The target is a bacterial CYTH domain-containing protein.

Target sequence: MLEIEKRGFLTEKQYNHLLYFLEKNGESLGADDKDVVYYIYPDKLLKAVHNISKGDAKISLKMNKIGTGSVFPETEVFFLEDDFDKIKLIIGEIAKPDKVMEGIQKRKNFIYKDCEFAIKWSKEWNYHFEIEILVKNKNEVNNAEKKLEIIAEELGIKILTENELKEFTKKAEERATKDSSKDTS

Starting minibinder: SALREEYRRRFREILPRASDEQIDLAVDIFEDILAELGSSDRSESAAMNRAAAAVEMFFGDDR

Predicted structure:
Amino acid sequence: MLEIEKRGFLTEKQYNHLLYFLEKNGESLGADDKDVVYYIYPDKLLKAVHNISKGDAKISLKMNKIGTGSVFPETEVFFLEDDFDKIKLIIGEIAKPDKVMEGIQKRKNFIYKDCEFAIKWSKEWNYHFEIEILVKNKNEVNNAEKKLEIIAEELGIKILTENELKEFTKKAEERATKDSSKDTS
Amino acid sequence: SALREEYRRRFREILPRASDEQIDLAVDIFEDILAELGSSDRSESAAMNRAAAAVEMFFGDDR
């Protein structure tokens, strides 16, 4: 199964309307509001996550491998919610990261018309969404993308083009580079 | 090893409610990080690429 994922921005009014619509017409899958700390190491990304909605904490390690065909699984360990601050302290004690970034991410999850929706907020993305759908093989990708565009039009939301997402990402990278000298302490 | 046992002891001290399995998984994570730190060549270009990647991942949160 392949996942087709699309993203888009929302005004506050669109966000509220979309949530109201999905609560009434979709199936709610709960929330994943979280406080996330990214610890950046050479070739590795460590996350410490406090899932406020579920009341747990975890650390998760991703291999930052660029290239062909090599995918390392994400390794994660869950802890008690109340241990989140202690987890943050021990990470800094054991291995000093190149950079630390922290932010609040809000997320509510739904199924509607066989698509999974995430209705989201963060400081940098503001109100935004993700829609995803599973397909069996590459031959179905174009039809799945058309289905997502039809659903987005029906809901009055806009899916970002690949170029628009690249431009947003470029601006975010420029901002992070400008601020990078302040984040290691 | 002696170093691994030191990390396990420290994790238990800080996280007394964590199970032995949770502590061992956490120590495995840090051993992977520390092995890379001890062996890798650091360059300004690589550090900048990692910062850019982390910003993108942070702002485009996965589940």
């Amino acid at each position: 199964m392949l996942e087709i994922e699309k993203r888009g921005f929302l005004t506050e009014k669109q966000y509220n309307h979309l949530l109201y619509f999905l609560e009434k017409n979709g199936e709610s899958l709960g929330a994943d509001d979280k406080d996330v700390v990214y610890y950046i190491y050479p070739d590795k990304l460590l996350k410490a996550v406090h899932n406020i909605s579920k009341g747990d904490a975890k650390i998760s390690l991703k291999m930052n491998k660029i290239g062909t065909g090599s995918v390392f699984p994400e390794t994660e360990v869950f802890f008690l919610e109340d241990d989140f601050d202690k987890i943050k302290l021990i990470i800094g004690e054991i291995a000093k990261p190149d950079k630390v970034m922290e932010g609040i991410q809000k997320r509510k999850n739904f199924i509607y018309k066989d698509c999974e929706f995430a209705i989201k907020w963060s400081k940098e993305w503001n109100y935004h969404f993700e829609i995803e759908i599973l397909v069996k093989n590459k031959n179905e990708v174009n039809n799945a993308e058309k289905k997502l565009e039809i659903i987005a039009e029906e809901l009055g939301i806009k899916i970002l083009t690949e170029n628009e997402l690249k431009e947003f990402t470029k601006k975010a990278e420029e901002r992070a580079t400008k601020d990078s000298s302040k984040d290691t302490s | 090893s002696a170093l691994r046992e030191e990390y396990r002891r420290r994790f238990r001290e800080i996280l007394p409610r964590a199970s032995d399995e949770q502590i061992d998984l956490a120590v495995d994570i840090f051993e992977d990080i520390l092995a890379e730190l001890g062996s890798s060549d650091r360059s300004e270009s690589a550090a900048m690429n990692r910062a850019a990647a982390a910003v993108e991942m942070f702002f485009g949160d996965d589940r």

Every structure and outcome here is a computed prediction, unconfirmed by experiment.

The first mutant, Y7D/R10I/A52P/F58W, is predicted to bind far worse than the starting binder. In helix 1, Tyr7 originally rests on the target's Ile94 and Arg10 forms a salt bridge with its Glu93, while Ala52 and Phe58 in helix 3 make little or no contact. The mutant cannot be placed reliably. Lost packing, a lost charge pair or a helix-breaking proline could each contribute.

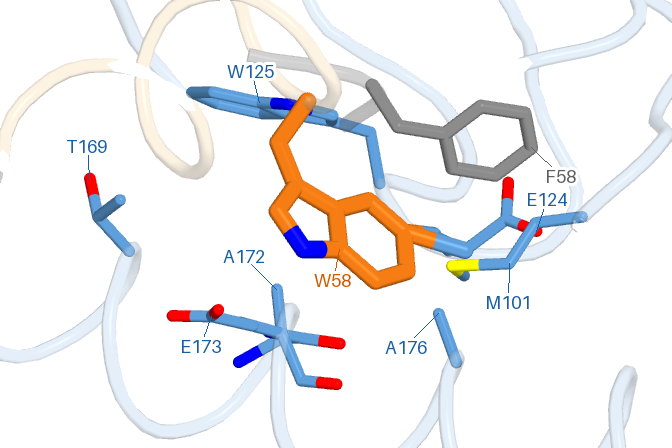
F58W near target Met101, Trp125 and Glu173, with the old side chain in gray, the new one in orange and target residues in blue. Dashes in these pictures mark polar contacts in a single prediction; some don't hold up in repeat predictions, and the text doesn't count them.

Y7G/R10P/I29L/A53T also underperforms badly in silico, so the starting design remains the parent sequence. It removes the same helix 1 side chains and reshapes Ile29, which sits in helix 2 against target Ile59, Leu61 and Thr75. No dependable complex emerges, possibly because glycine and proline both tend to destabilize helices.

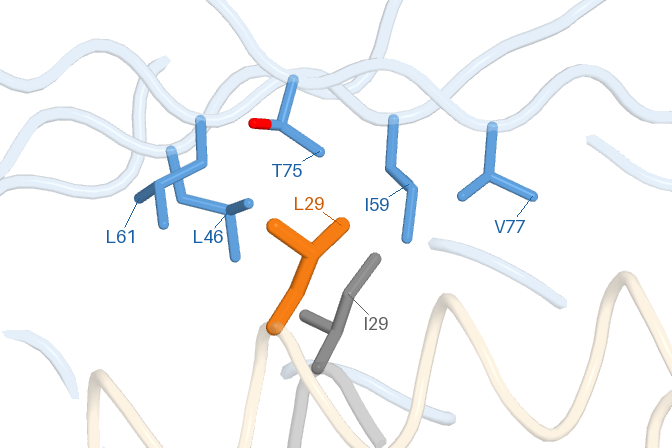
I29L among target Leu46, Ile59, Leu61, Thr75 and Val77.

E56D is predicted to improve binding and is carried forward. Glu56 in helix 3 has no consistent partner, whereas Asp56 hydrogen-bonds to target Tyr38 and forms salt bridges with target Lys47 and Lys62. The charge is unchanged, so the likely explanation is reach: a side chain shorter by one carbon puts the carboxylate where these groups can meet it. Nearby, the backbone of binder Ala54 gains a hydrogen bond to target Trp125.

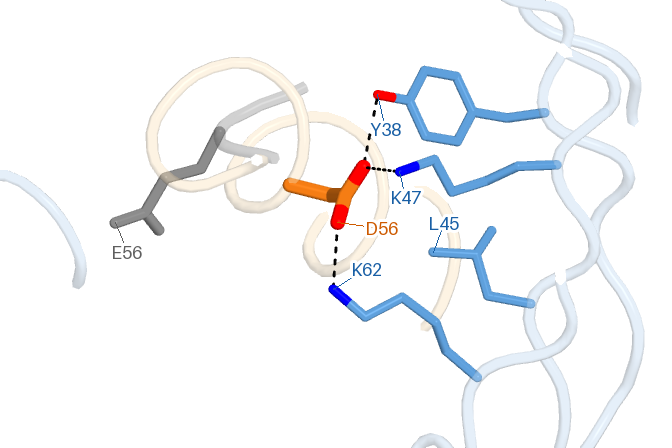
E56D beside target Tyr38, Lys47 and Lys62, with the old binder overlaid on the new pose.

With L15F/R17K/L34D/A46T, predicted binding is worse than for the new parent sequence. In the binder's first loop, Leu15 normally nestles against target Phe79 and Ile87, and Arg17 pairs with target Asp83. Neither replacement keeps a stable contact, and Asp34 gives up the leucine's contact with target Ala95. Thr46 adds a hydrogen bond to target Asp98, apparently too little to compensate.

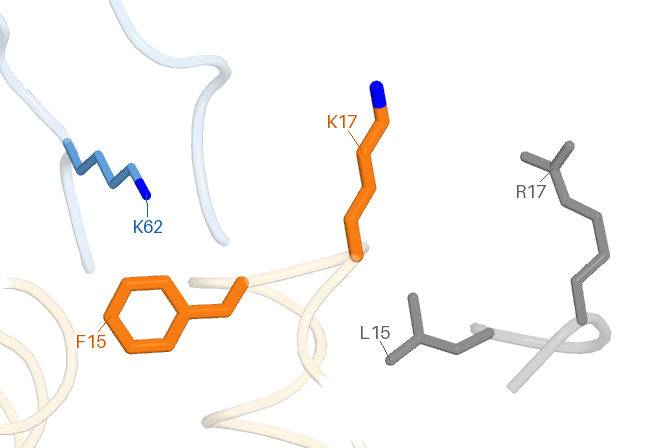
L15F and R17K with target Lys62, the old binder overlaid on the new pose.

A18V/E36D/D56E/F59Y is predicted to impair binding severely. It undoes the helpful Asp56, enlarges Ala18 against target Phe79, keeps an acid beside target Asp43 and adds a hydroxyl to the ring lying on target Arg7 and Leu165. The mutant has no trustworthy placement. Since the starting design docks with Glu56, that reversal is probably only part of the explanation.

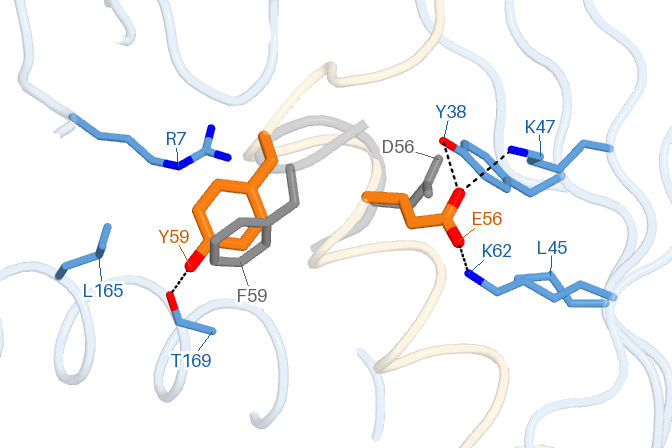
D56E and F59Y with target Arg7, Tyr38, Lys47, Lys62 and Leu165.

Next, F30M/I33V/E36A/N49S underperforms by a wide margin in silico. In the parent sequence, Phe30 and Ile33 cover a hydrophobic patch that includes target Leu46, Leu61 and Ile91, Glu36 lies near target Asp43, and Asn49 hydrogen-bonds to the target's backbone and its Asn64. With no reliable structure for the mutant, the contacts cannot explain the drop.

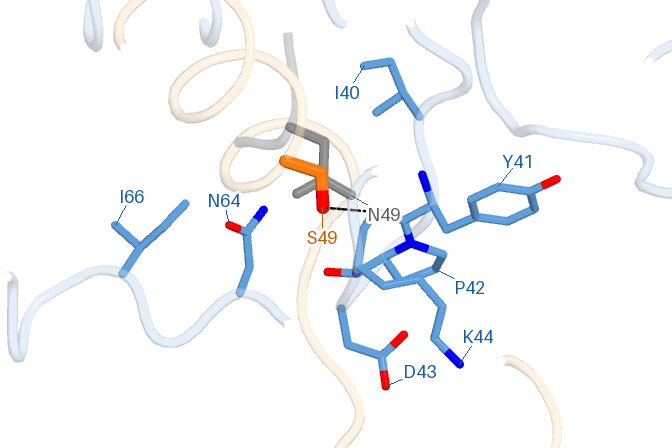
N49S near target Ile40, Tyr41, Pro42 and Asn64.

The mutant R10K/A47G/A51L/R63L is predicted to bind much worse and finds no convincing position on the target. It removes the salt bridge from the binder's terminal Arg63 to target Glu116 and alters the partner of target Glu93. It also changes the alanines of helix 3 that touch target Thr177 and Glu173. No single mutation can be blamed.

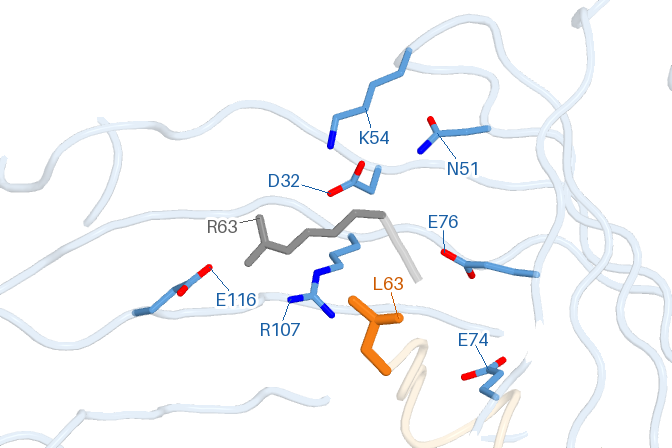
R63L near target Asp32, Arg107 and Glu116, with the mutant superimposed on the earlier design's pose.

L25D/A47G/N49S/A54I outperforms the parent sequence in silico and takes its place. Ile54 keeps the alanine's backbone hydrogen bond to target Trp125 and adds packing against target Met101, Glu124, Trp125 and Ala176. Ser49 bonds to the target backbone at Tyr41 and Lys44, where asparagine used Tyr41 and Pro42. Asp25 still touches target Val77, and Gly47 only grazes the surface. The larger hydrophobic side chain at 54 is a plausible source of the gain, though it is never tested alone. A47G and N49S both appeared in rejected mutants, so a poor combination need not rule out its members.

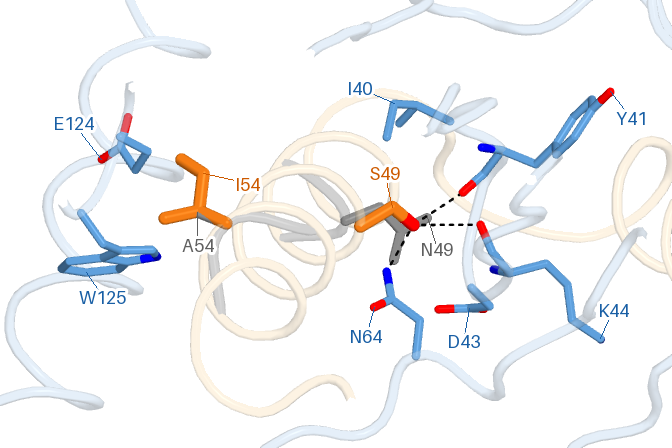
N49S and A54I with target Tyr41, Lys44, Asn64, Glu124 and Trp125.

F30M/I33V/E36A/R50E is predicted to bind better, and it becomes the parent sequence. Binder Arg50 held a positive charge close to target Lys99, and Glu50 forms a salt bridge there instead. Ala36 removes an acid from beside target Asp43, at the cost of a salt bridge to target Lys44. Met30 and Val33 lose target Leu46 but stay on the hydrophobic patch. Better charge matching may explain the gain. The same helix 2 mutations fared badly with N49S in an earlier parent sequence, which suggests that their effect depends on context.

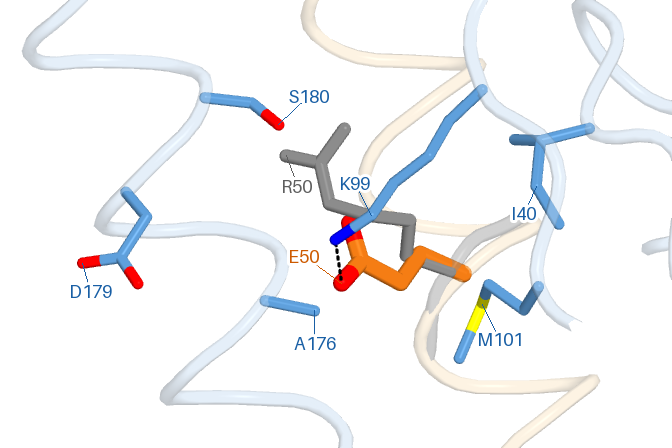
R50E beside target Ile40, Lys99, Met101 and Ser180.

For M30F/M48K/A51V/R63Y, the prediction is far worse binding. Phe30 regains target Leu46 and Val51 touches more of the surface, but Lys48 loses the methionine's backbone hydrogen bond to target Asn64 and only brushes target Ile66. Tyr63 gives up the salt bridge to target Glu116, and binder Gly60 and Asp62 shed contacts too. A loosened tail and the losses at 48 may outweigh the added packing.

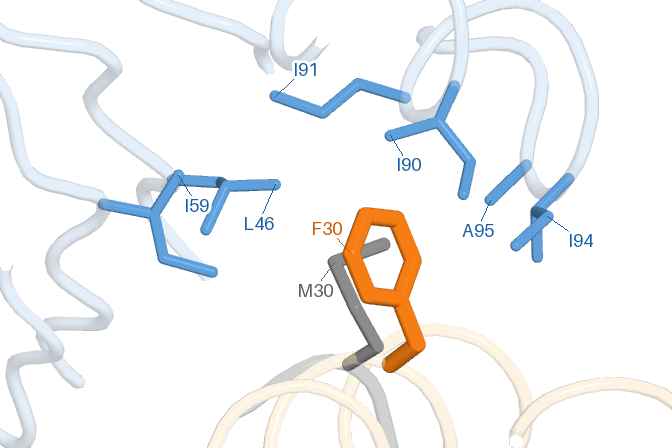
M30F among target Leu46, Ile91, Ile94 and Ala95.

R17E/I29V/S43A/R63I underperforms heavily in silico, leaving no credible complex. Binder Arg17 and Arg63 had paired with target Asp83 and Glu116, and a glutamate at 17 would now face a like charge. Valine also trims the side chain lying on target Ile59 and Leu61, while Ser43 had little contact to lose. The disrupted charge pairs are reasonable suspects.

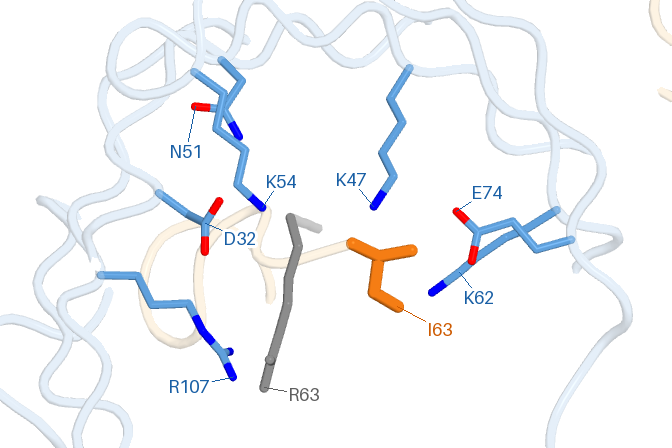
R63I near target Asp32, Asn51 and Arg107, with the mutant superimposed on the earlier design's pose.

On its own, A18F is predicted to impair binding drastically. Ala18 lies in the binder's first loop, directly against target Phe79, and the mutant no longer docks in a reliable way. An aromatic neighbor might seem to invite another ring, but this spot probably has room for little more than a methyl group.

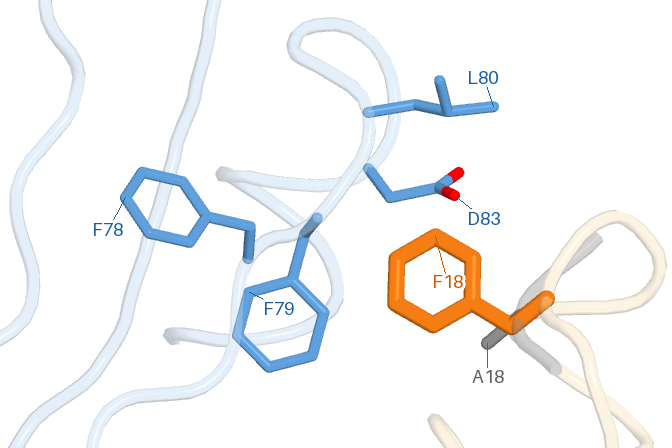
A18F beside target Phe78, Phe79, Leu80 and Asp83.

L37I leaves predicted binding essentially unchanged and is not kept. Leu37 in helix 2 only skims target Tyr41, Pro42 and Ala95. Isoleucine settles against that tyrosine, and binder Ser45 gains a backbone hydrogen bond to target Asn64, yet the added contacts bring no clear benefit.

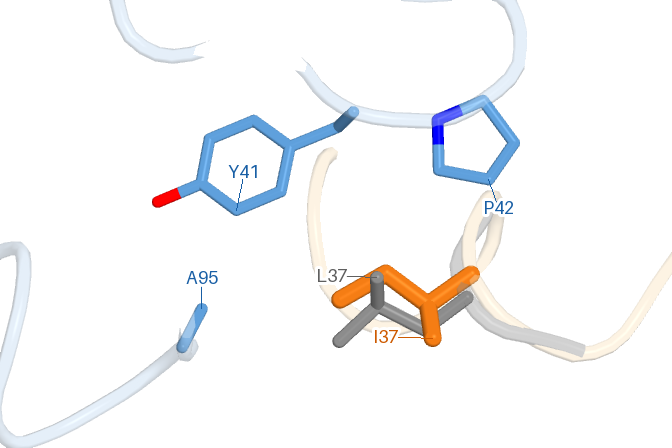
L37I near target Tyr41, Pro42 and Ala95.

M30Y/S45A/G47F/F58Y is predicted to bind far worse. In the parent sequence, Met30 lies on target Ile91 and Ile94, Ser45 hydrogen-bonds to target Asp43, and the Gly47 backbone bonds to target Ser180. Binder Phe58 is surrounded by the target's Arg7, Phe9, Trp125, His128 and Leu165. Added bulk could crowd these sites, although the mutant's placement is too uncertain to tell.

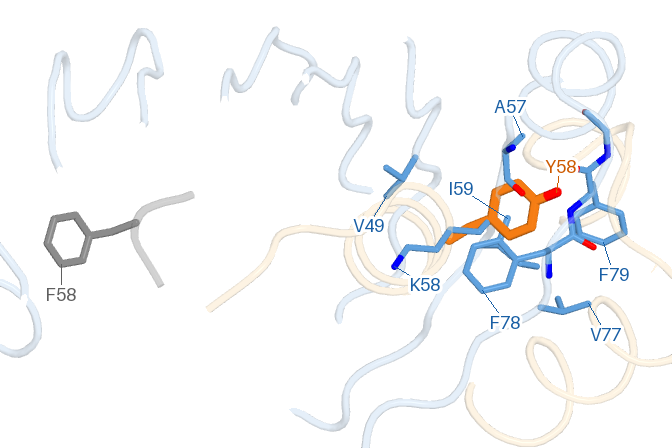
F58Y with target Val49, Ile59, Val77 and Phe79, the mutant superimposed on the earlier design's pose.

Y7L performs on a par with the parent sequence in silico, so Tyr7 stays. Leucine rests on target Ile94 just as tyrosine does, suggesting that this helix 1 position can make its hydrophobic contact without a ring or a hydroxyl.

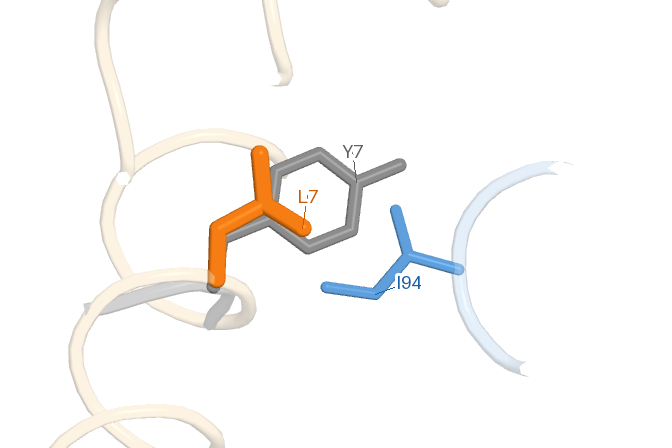
Y7L beside target Ile94.

S40G makes no appreciable difference to predicted binding and is not adopted. Neither residue, in the loop between binder helices 2 and 3, has a lasting contact with the target. Binder Val33 loses touch with target Leu61 at no evident cost.

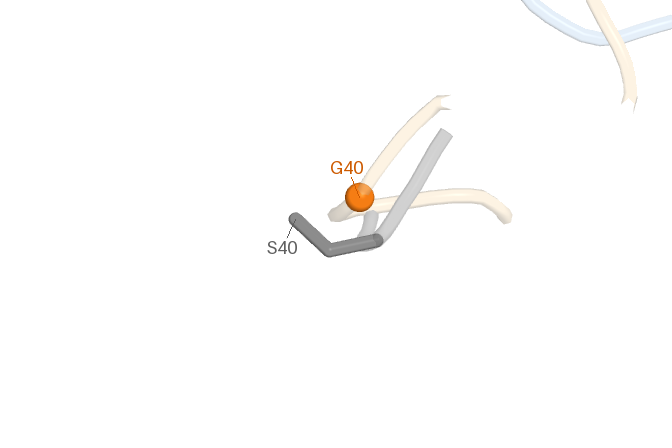
S40G, with no target residue close enough to be drawn.

The best design overall combines E56D, L25D/A47G/N49S/A54I and F30M/I33V/E36A/R50E. It is predicted to bind far better than the starting binder, and its interface is modelled with confidence.

Final sequence: SALREEYRRRFREILPRASDEQIDDAVDIMEDVLAALGSSDRSESAGMSEAAAIVDMFFGDDR

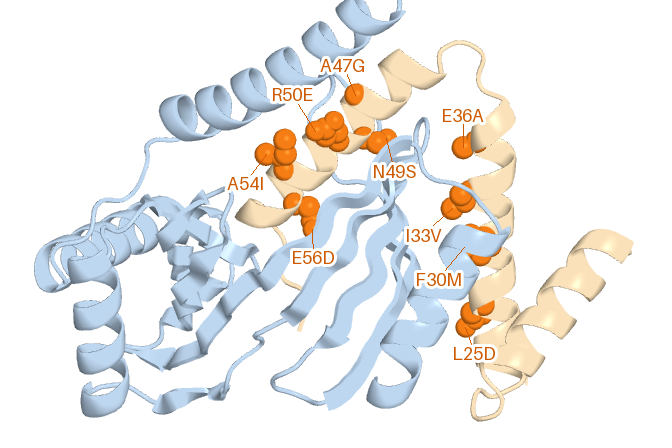
The final complex, with the target in pale blue, the binder in pale orange and the side chains that differ from the start as orange spheres.

For this target, the predictions favor hydrophobic packing combined with well-placed charges. Binder Tyr7, Phe11, Ile14, Met30 and Leu34 cover the target helix bearing Ile90, Ile91 and Ile94, with leucine serving about as well at 7. Binder Ile29 and Val33 lie on the strands around target Leu61. In helix 3, Ile54 and Phe58 provide large nonpolar side chains beside target Trp125.

The clearest charge preference is for a short acid at binder position 56, facing target Tyr38, Lys47 and Lys62. The predictions also appear to favor glutamate at 50, opposite target Lys99, and arginines at 10, 17 and 63, opposite target Glu93, Asp83 and Glu116, although that evidence comes only from combined mutations.

Above all, they favor keeping binder position 18 small, avoiding a bulky ring against target Phe79. More tentatively, they argue against prolines in the helices, like charges facing each other, and changes that pull the Leu15 loop or the C-terminal tail away from the target.